# Design review: an antibody Fv against an HTH psq-type protein from Apibacter muscae

The site on this HTH psq-type domain-containing protein posed a problem of mixed chemistry. Its helices presented aliphatic and aromatic side chains close to both acidic and basic ones, so a binder had to cover nonpolar surface while accommodating charges of either sign.

Target sequence: MKTTKNKRMSYSDITSETKKKVLDYYLNNSNNSIPDLEKKFNISQKLIHRIIEEGRKEKQPIKKQED

Starting Fv: VH: QVQLPESGPRLVKPSETLSLTCSVSGESEWRKRLVVTWIRQHPGKGLEWIGNIFYSGITNYSPSLKTRLTISIDTSKNQFYLRLNSATAADTAVYYCARGVNTGSSPDNPLVSLDVWGQGTTVTVSS VL: DIVMTQSPLSLPVTPGEPASISCRSSQSRTPNGGEIFVDWYLQKPGQSPQLLIYLDDARESGVPDRFSGSGSGTYFTLKISRVEAEDVGVYYCMQGRQAPWTFGQGTKVEIK

A model of the two together, with the target as the first chain:
């Protein structure tokens, strides 16, 4: 039997790849709620908020062109 | 570089309207999530939240000031306005604007931190 | 309204020593069930307030790592591991979740 790690995740446990996916999903889906992101990524709402704030402050990539 | 210059009359007569303007610059792709907050600080006292406005125009006001307070936005100029009617000496304070970004779901369920503050404008209400 | 209560209100410190400031919220959640998170701001003498810590424990960019935040529910703490002369000023906790947004009374940190 394998013991799963369902302990509370810290911000440092989240990979840069996952942070980017969360931020991209948030920015590209205007109807997303924070609870929806929490469920989709299995990341607490507090950490979702932090991913969004730090992504904004780290001069996120230029907004995707519509063409 | 984000800047929050504040402007408005520094001396206001009692019963007149205190009017301040806050100019907000910054990253345009996050503009629609901006929240501008007005805070004041009476001489020798702590910080008092006055109210805020979301980019959409939704406002919240301090209950103690609500009947005299109007906060508004001109999105074409990136300018935010504070009007406090019927000023009294009790309104003498340093007035700050501060900016944050709503990382919550909506203006009804917001989460905002005040990451940029203006320099503050001292307003004296005196005859 | 959510009341934020700070302790102590005055904190004289010796440079190099640790300092700790607490903030207690009157509620742990908004009426909608949303969790309360605490920000910490520093107002240095003659300056505007500046954000130090957000979401209870996240350091704002450029804030030295001697500042740390912690807490959950209704009890939150800001710690300075080794106070420096530039850390003097008034520290405020704040919640920006439920209008009216509310500040604590402030904690004046000064060198003794």
């Amino acid at each position: 039997m394998k013991t799963t790690k369902n302990k509370r995740m810290s911000y440092s446990d989240i990979t840069s790849e996952t942070k980017k996916k969360v931020l991209d999903y948030y920015l590209n889906n205007s109807n997303n709620s924070i609870p929806d992101l929490e469920k989709k990524f299995n990341i607490s709402q507090k950490l979702i908020h932090r991913i969004i704030e730090e992504g904004r402050k780290e001069k996120q990539p230029i907004k995707k062109q519509e063409d | 570089q984000v800047q929050l210059p504040e402007s408005g009359p520094r001396l206001v007569k009692p019963s007149e309207t205190l009017s301040l303007t806050c100019s907000v610059s910054g990253e345009s792709e996050w503009r629609k999530r901006l929240v501008v907050t007005w805070i004041r600080q009476h001489p020798g006292k702590g910080l008092e939240w006055i109210g805020n406005i979301f980019y959409s125009g939704i406002t919240n006001y301090s209950p103690s000031l609500k009947t005299r307070l109007t906060i508004s936005i001109d999105t074409s100029k990136n300018q935010f306005y504070l009007r406090l009617n019927s000023a009294t000496a009790a309104d003498t304070a340093v007035y700050y604007c501060a900016r944050g970004v709503n990382t919550g779901s909506s203006p009804d369920n917001p989460l905002v931190s005040l990451d940029v503050w203006g320099q503050g404008t001292t307003v004296t209400v005196s005859s | 309204d959510i009341v934020m209560t700070q302790s102590p209100l005055s904190l004289p410190v010796t440079p190099g020593e640790p300092a700790s400031i607490s903030c207690r919220s009157s509620q742990s959640r908004t009426p909608n069930g949303g969790e309360i998170f605490v920000d910490w701001y520093l107002q240095k003498p003659g300056q505007s307030p500046q954000l130090l810590i957000y979401l209870d424990d996240a350091r704002e960019s450029g804030v030295p790592d001697r500042f740390s935040g912690s807490g959950s529910g209704t009890y939150f703490t800001l710690k300075i591991s080794r106070v420096e002369a530039e850390d003097v000023g008034v520290y405020y906790c704040m919640q920006g979740r439920q209008a009216p947004w509310t500040f604590g009374q402030g904690t004046k940190v000064e060198i003794k």

All structures and binding effects described here came from computation, not measurement. Numbering runs sequentially along each chain rather than following an antibody scheme. Binder residues are marked heavy or light, and unmarked residues belong to the target.

In the starting model, heavy CDR-H1 lay against L23, Y26, L27, I52 and R56. Heavy CDR-H3 reached S33, I34 and the helical stretch from H49 to R56, while light CDR-L2 and its neighbors met K46, H49, R50, E53 and K57. Each variant was built on and compared with the reference, the best design up to that point, which at first was the starting Fv.

## 1. Heavy N109D

For heavy N109D, predicted binding to the target was higher. Neither the asparagine nor the aspartate held a lasting target contact from this CDR-H3 position. Elsewhere, light F37 gained contact with H49, and heavy T103 lost a hydrogen bond to it. Added negative charge might suit a target rich in lysine and arginine, but the contacts did not explain the gain. The variant became the reference.

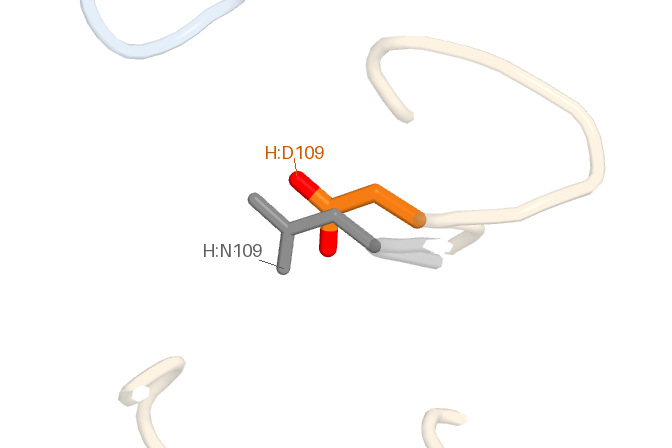
Heavy N109D, with no target residue near enough to draw; close-ups show the old side chain in gray, the new one in orange and target residues in blue. The close-ups each come from a single predicted structure, whose polar contacts are dashed; some don't hold up in repeat predictions, and the text doesn't count them.

## 2. Heavy V101F and light A58G

The heavy V101F and light A58G edits compromised predicted affinity for the target. In CDR-H3, phenylalanine rested against R56 as valine had, finding no new partner for its bulk. In CDR-L2, glycine removed the methyl group that had lain against R50 and left only a glancing contact. Light D57 gained a salt bridge to R50 and light Y54 reached K57, without offsetting the cost. Either crowding or lost packing could have been responsible, and both edits were dropped.

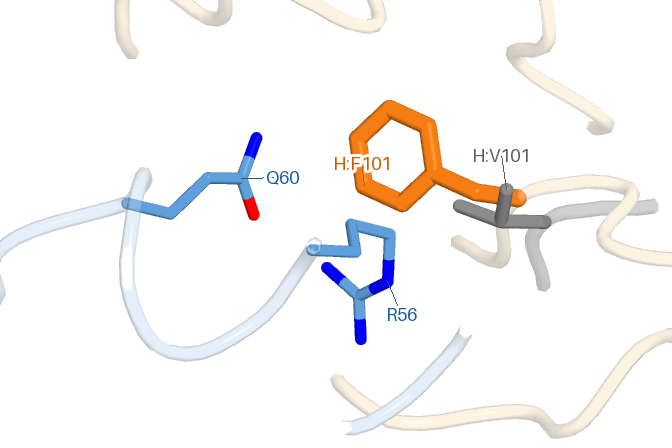
Heavy V101F, shown with target R56 and Q60.

## 3. Light L55E

Light L55E, within CDR-L2, strongly disfavored binding in the prediction. Leucine had nestled against H49 and R50. Glutamate kept the H49 contact, lost R50 and brought its carboxylate close to E53. Repulsion and the loss of nonpolar cover probably outweighed gains elsewhere, including a hydrogen bond from heavy E27 to Q60 and a salt bridge from light D57 to R50. Nearby basic residues were evidently not enough to make this a place for an acid. Leucine stayed.

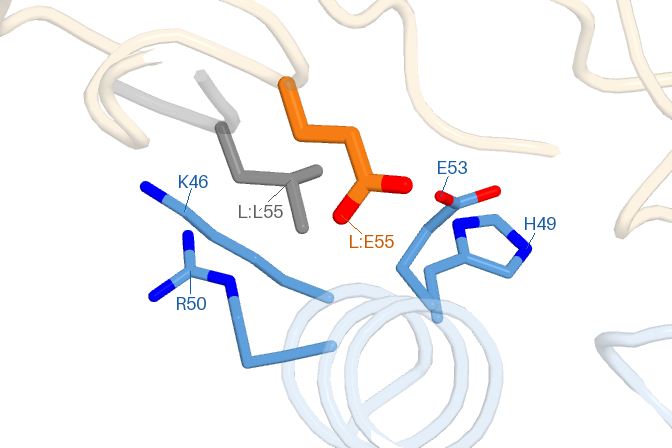
Light L55E, shown with target K46, H49, R50 and E53.

## 4. Light Y54S and light D57P

The thing to know about light Y54S with light D57P was that the pair greatly weakened the predicted interaction. In the reference, the framework tyrosine had leaned on E53 and the CDR-L2 aspartate had formed a salt bridge with K46. The variant could not be placed on the target with confidence, so its contacts were unknown. Serine lacks the ring's reach, and proline removes the charge while constraining the backbone, so either could have done the damage. Neither was kept.

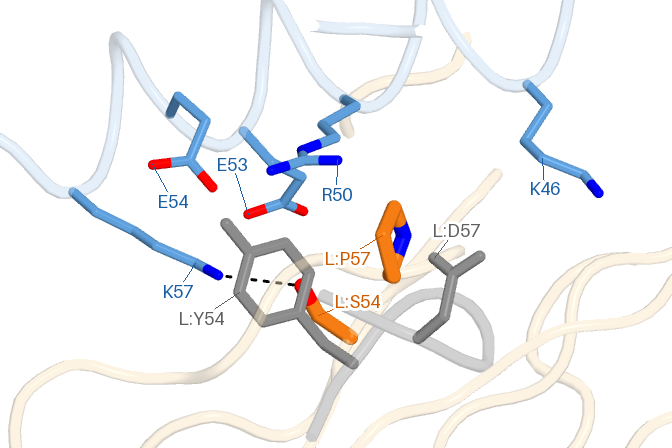
Light Y54S and D57P, shown with target K46, R50, E53, E54 and K57.

## 5. Heavy R99S, light F37G and light Y54T

Against the target, the variant with heavy R99S, light F37G and light Y54T was predicted to perform worse than the reference. Serine in CDR-H3 removed a positive charge near R56, which in principle should have helped. However, glycine in CDR-L1 only grazed K46 where phenylalanine had covered K46 and H49, and threonine lost the tyrosine's contact with E53. The pose shifted, and the salt bridge from light D57 to K46 disappeared. Losing the aromatic rings plausibly outweighed any relief of repulsion. The reference was unchanged.

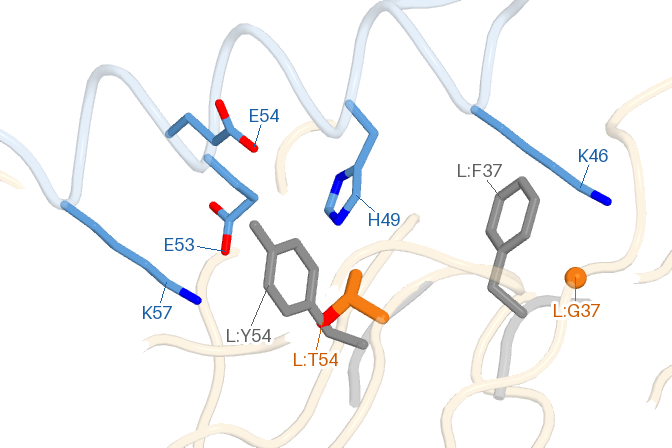
Light Y54T and F37G, shown with target K46, H49, E53, E54 and K57.

## 6. Heavy W30R, heavy N102G and light F37M

For heavy W30R, heavy N102G and light F37M together, predicted binding was much lower. The CDR-H1 tryptophan had spanned L23, Y26, L27, I52 and R56, whereas arginine held no stable contact. Heavy G102 lacked the backbone hydrogen bond that asparagine had made to Y26, although light M37 kept K46 and H49 and added Q45. As the pose moved, light CDR-L1 gained hydrogen bonds to Q45 and heavy R33 left Y26. A charged side chain on a largely hydrophobic patch was the likeliest culprit, though it was not tested alone. All three edits were discarded.

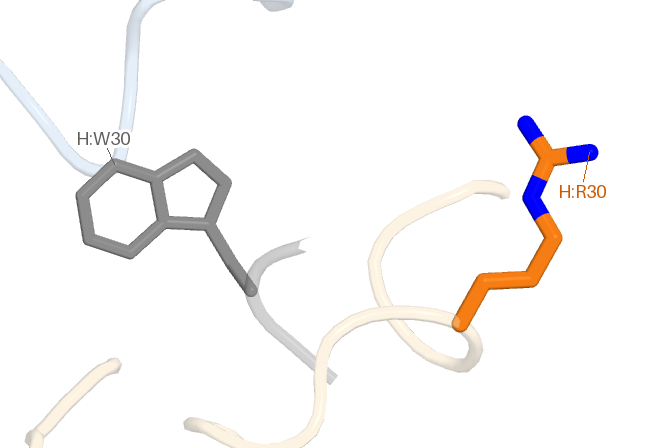
Heavy W30R, with the old binder laid onto the new pose and no target residue near enough to draw.

## 7. Heavy S105V

The heavy S105V edit severely compromised modelled affinity. This CDR-H3 serine had touched S33 and hydrogen-bonded to the backbone of I34. Valine lay against N32 and S33 but had no hydroxyl to make that bond. Since this was the only edit, the result suggested that the target loop needed a polar partner more than extra nonpolar contact. Serine was retained.

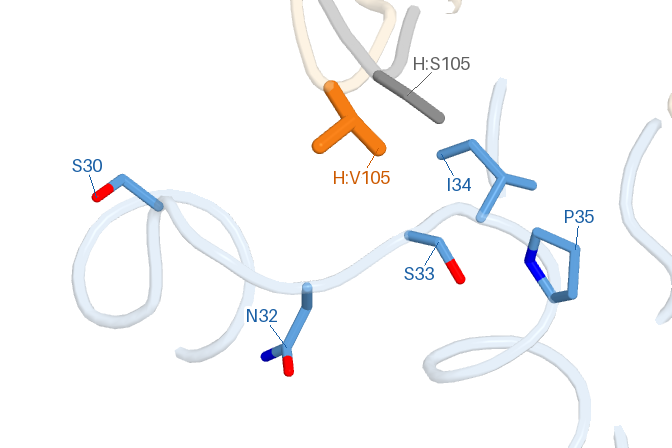
Heavy S105V, shown with target S30, N32, S33, I34 and P35.

## 8. Heavy G104D, light L55Y and light D57W

Heavy G104D, light L55Y and light D57W, all within the binding loops, together disfavored predicted binding. The Fv adopted a different pose. Heavy G104 had made a backbone hydrogen bond to Y26; aspartate instead met S33 and I34 and bonded to the I34 backbone. Light Y55 touched H49 and E53 rather than H49 and R50, and light W57 lay against R50 in place of the salt bridge to K46. The larger side chains found partners, but apparently in a less favorable arrangement. None was carried forward.

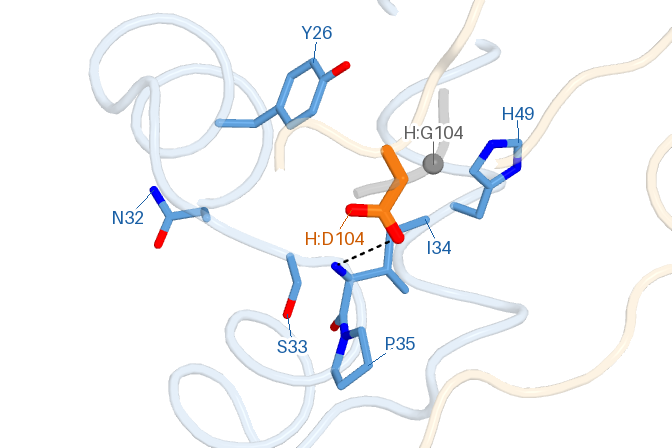
Heavy G104D, shown with target Y26, N32, S33, I34, P35 and H49.

## 9. Heavy E29W, heavy V101Q and light D57Y

The combination of heavy E29W, heavy V101Q and light D57Y greatly weakened the computed interaction. Glutamate in CDR-H1 had only brushed K59, while tryptophan settled against R56, which heavy position 101 also continued to touch. Light Y57 exchanged the K46 salt bridge for contact with R50. The pose shifted, and heavy W30 lost L23, Y26 and I52. That retreat from the hydrophobic patch may explain the drop, but could not be assigned to one edit. The reference stood.

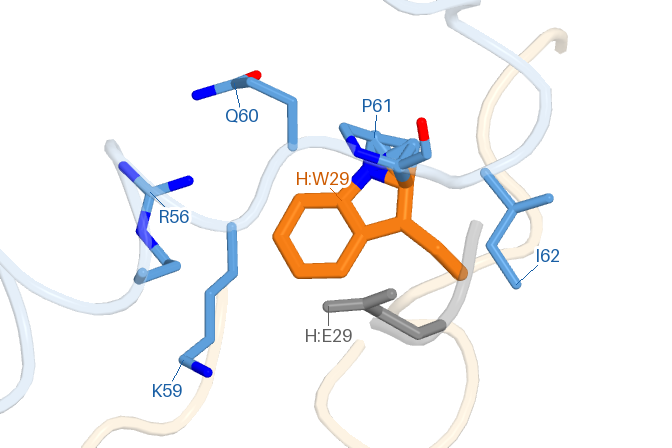
Heavy E29W, with the old binder laid onto the new pose, shown with target R56, K59, Q60, P61 and I62.

## 10. Heavy E29R, heavy V101G and heavy L111K

Against the target, the heavy E29R, V101G and L111K variant was predicted to perform better than the reference. Where glutamate had skimmed K59, arginine lay along L27 and formed a salt bridge with E66. Glycine gave up valine's packing against R56, only grazing it and E53. Lysine in CDR-H3 kept leucine's contact with H49, and heavy W30 gained G55. Arginine's pairing of a nonpolar stem with a charged tip offered a plausible explanation, although no edit was isolated. All three entered the new reference.

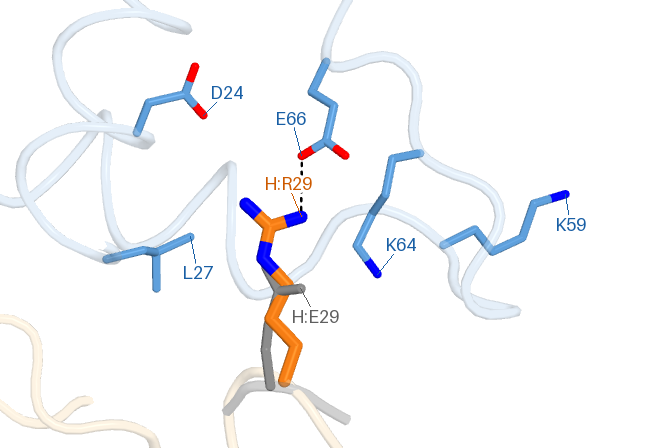
Heavy E29R, shown with target D24, L27, K59, K64 and E66.

## 11. Heavy G100R

For heavy G100R, predicted binding was far lower. This CDR-H3 glycine had sat just within reach of R56, and arginine found no lasting partner. The pose shifted, heavy W30 lost G55, and heavy T103 lost both its packing against I52 and its backbone hydrogen bond to H49. The loop probably needed glycine's small size or backbone freedom, and another positive charge near R56 may have added to the cost. Glycine stayed.

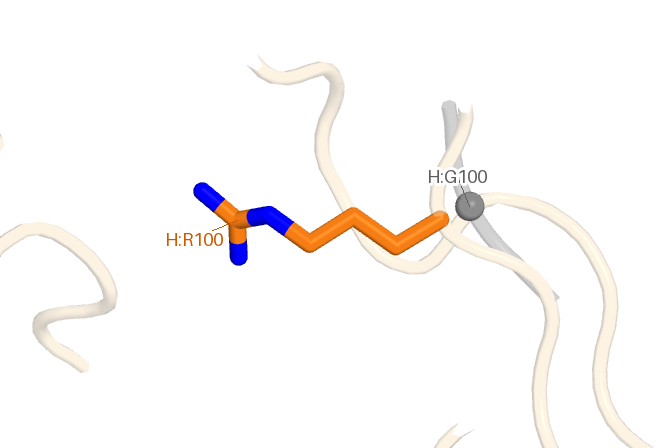
Heavy G100R, with the old binder laid onto the new pose and no target residue near enough to draw.

## 12. Heavy W30F and heavy R33H

The heavy W30F and R33H edits boosted predicted affinity. Phenylalanine kept L23, L27, G55 and R56 but no longer reached Y26 or I52. Histidine stayed against Y26 without arginine's hydrogen bond. The contacts thinned, so they did not explain the improvement. Compact rings may have fitted CDR-H1 to the patch with less strain, but neither edit could be credited separately. This variant became the reference.

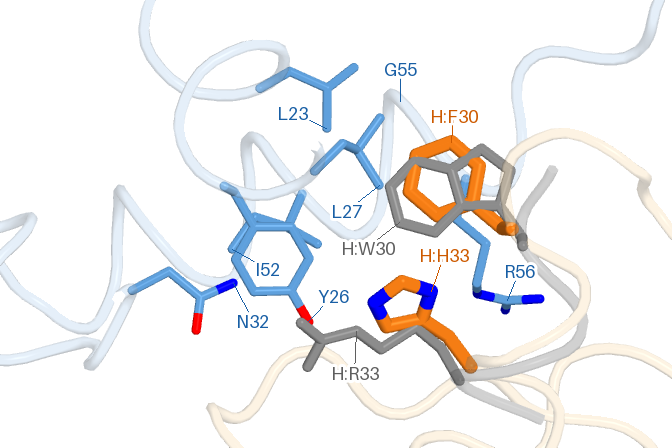
Heavy W30F and R33H, shown with target L23, Y26, L27, N32, I52, G55 and R56.

## 13. Heavy R29S, heavy G100L and heavy N102Q

Heavy R29S, G100L and N102Q, within CDR-H1 and CDR-H3, strongly disfavored predicted binding. The model gave no reliable placement for the variant. In the reference, heavy R29 had lain against L27 and now paired with D24, heavy G100 had skirted R56, and the heavy N102 backbone had bonded to Y26. Serine could not supply arginine's reach or charge, and leucine again put bulk at heavy position 100. Both were plausible causes, and the glutamine's share was unknown. The edits were dropped.

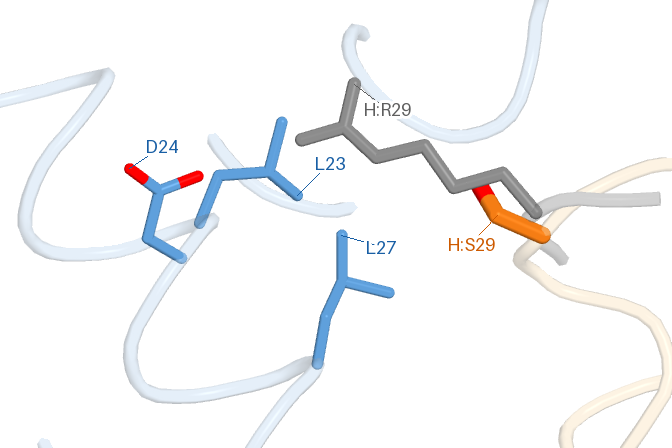
Heavy R29S, shown with target L23, D24 and L27.

## 14. Heavy S105P, heavy S113K and light Y54I

Heavy S105P with heavy S113K and light Y54I weakened the modelled interaction by a wide margin. Proline touched N32, S33 and I34 but, like valine, lacked serine's hydrogen bond. Lysine turned a marginal CDR-H3 contact into a salt bridge with E53. Isoleucine scarcely met E53 and lost the hydrogen bond that tyrosine had by then formed with E54. In the shifted pose, heavy D109 bonded to the I34 backbone and heavy N102 to R56, while heavy R29 left L27 and heavy T103 lost its backbone bond to H49. The new polar contacts apparently could not repay these losses, and the reference was kept.

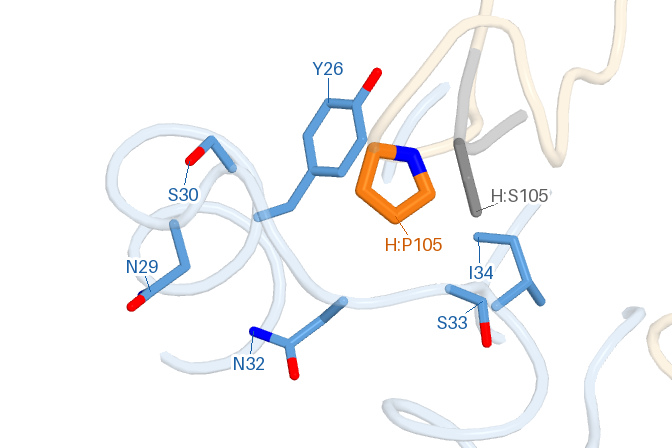
Heavy S105P, shown with target Y26, N29, S30, N32, S33 and I34.

## 15. Heavy G104L

Against the target, the heavy G104L variant was predicted to perform far worse than the reference. Leucine gained contact with I34 but lost glycine's backbone hydrogen bond to Y26. Heavy H33 and heavy T103 formed bonds to Y26 instead, and heavy T103 lost its backbone bond to H49. Together with the aspartate variant, this suggested that a side chain here disturbed the seating of CDR-H3. Glycine was retained.

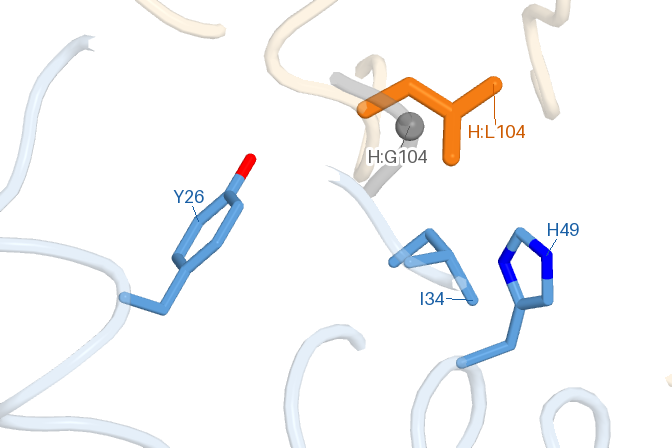
Heavy G104L, shown with target Y26, I34 and H49.

## The resulting design and what the target wants

The best design was variant 12, carrying heavy E29R, W30F, R33H, V101G, N109D and L111K with the light chain unchanged. It was predicted to bind far better than the starting Fv, and its interface was modelled with confidence.

Final Fv: VH: QVQLPESGPRLVKPSETLSLTCSVSGESRFRKHLVVTWIRQHPGKGLEWIGNIFYSGITNYSPSLKTRLTISIDTSKNQFYLRLNSATAADTAVYYCARGGNTGSSPDDPKVSLDVWGQGTTVTVSS VL: DIVMTQSPLSLPVTPGEPASISCRSSQSRTPNGGEIFVDWYLQKPGQSPQLLIYLDDARESGVPDRFSGSGSGTYFTLKISRVEAEDVGVYYCMQGRQAPWTFGQGTKVEIK

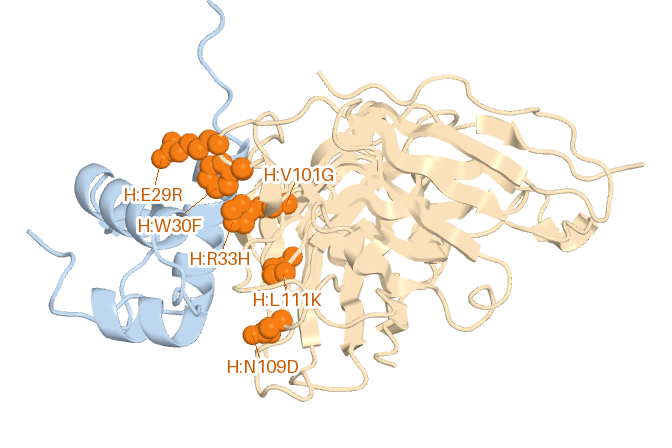
The final complex, with the target in pale blue, the binder in pale orange and side chains that differ from the start as orange spheres.

In CDR-H1, the predictions favored an aromatic ring at heavy 30 over L23 and L27, a compact ring at heavy 33 against Y26, and a long basic side chain at heavy 29 reaching across L27 toward an acid. These preferences came from combined edits. In CDR-H3, single edits supported glycine at heavy 100 and 104, serine at heavy 105 for the I34 backbone, and, for reasons that remained unclear, aspartate at heavy 109. Heavy T103 tied that loop to H49, I52 and E53, and heavy D115 paired with R56.

On the light chain, the predictions favored leucine at 55 against H49 and R50. With less direct evidence, they also favored aromatic rings at light 37 and 54 and an acid at light 57 facing K46. Acids at light 56 and 60, never varied, met K46 and K57.

The changes to avoid, by these predictions, were bulk at heavy 100 or 104, loss of the hydroxyl at heavy 105, an acid at light 55 beside E53, and probably a charge at heavy 30. Every variant that moved the pose was predicted to bind worse, even when it gained hydrogen bonds or a salt bridge.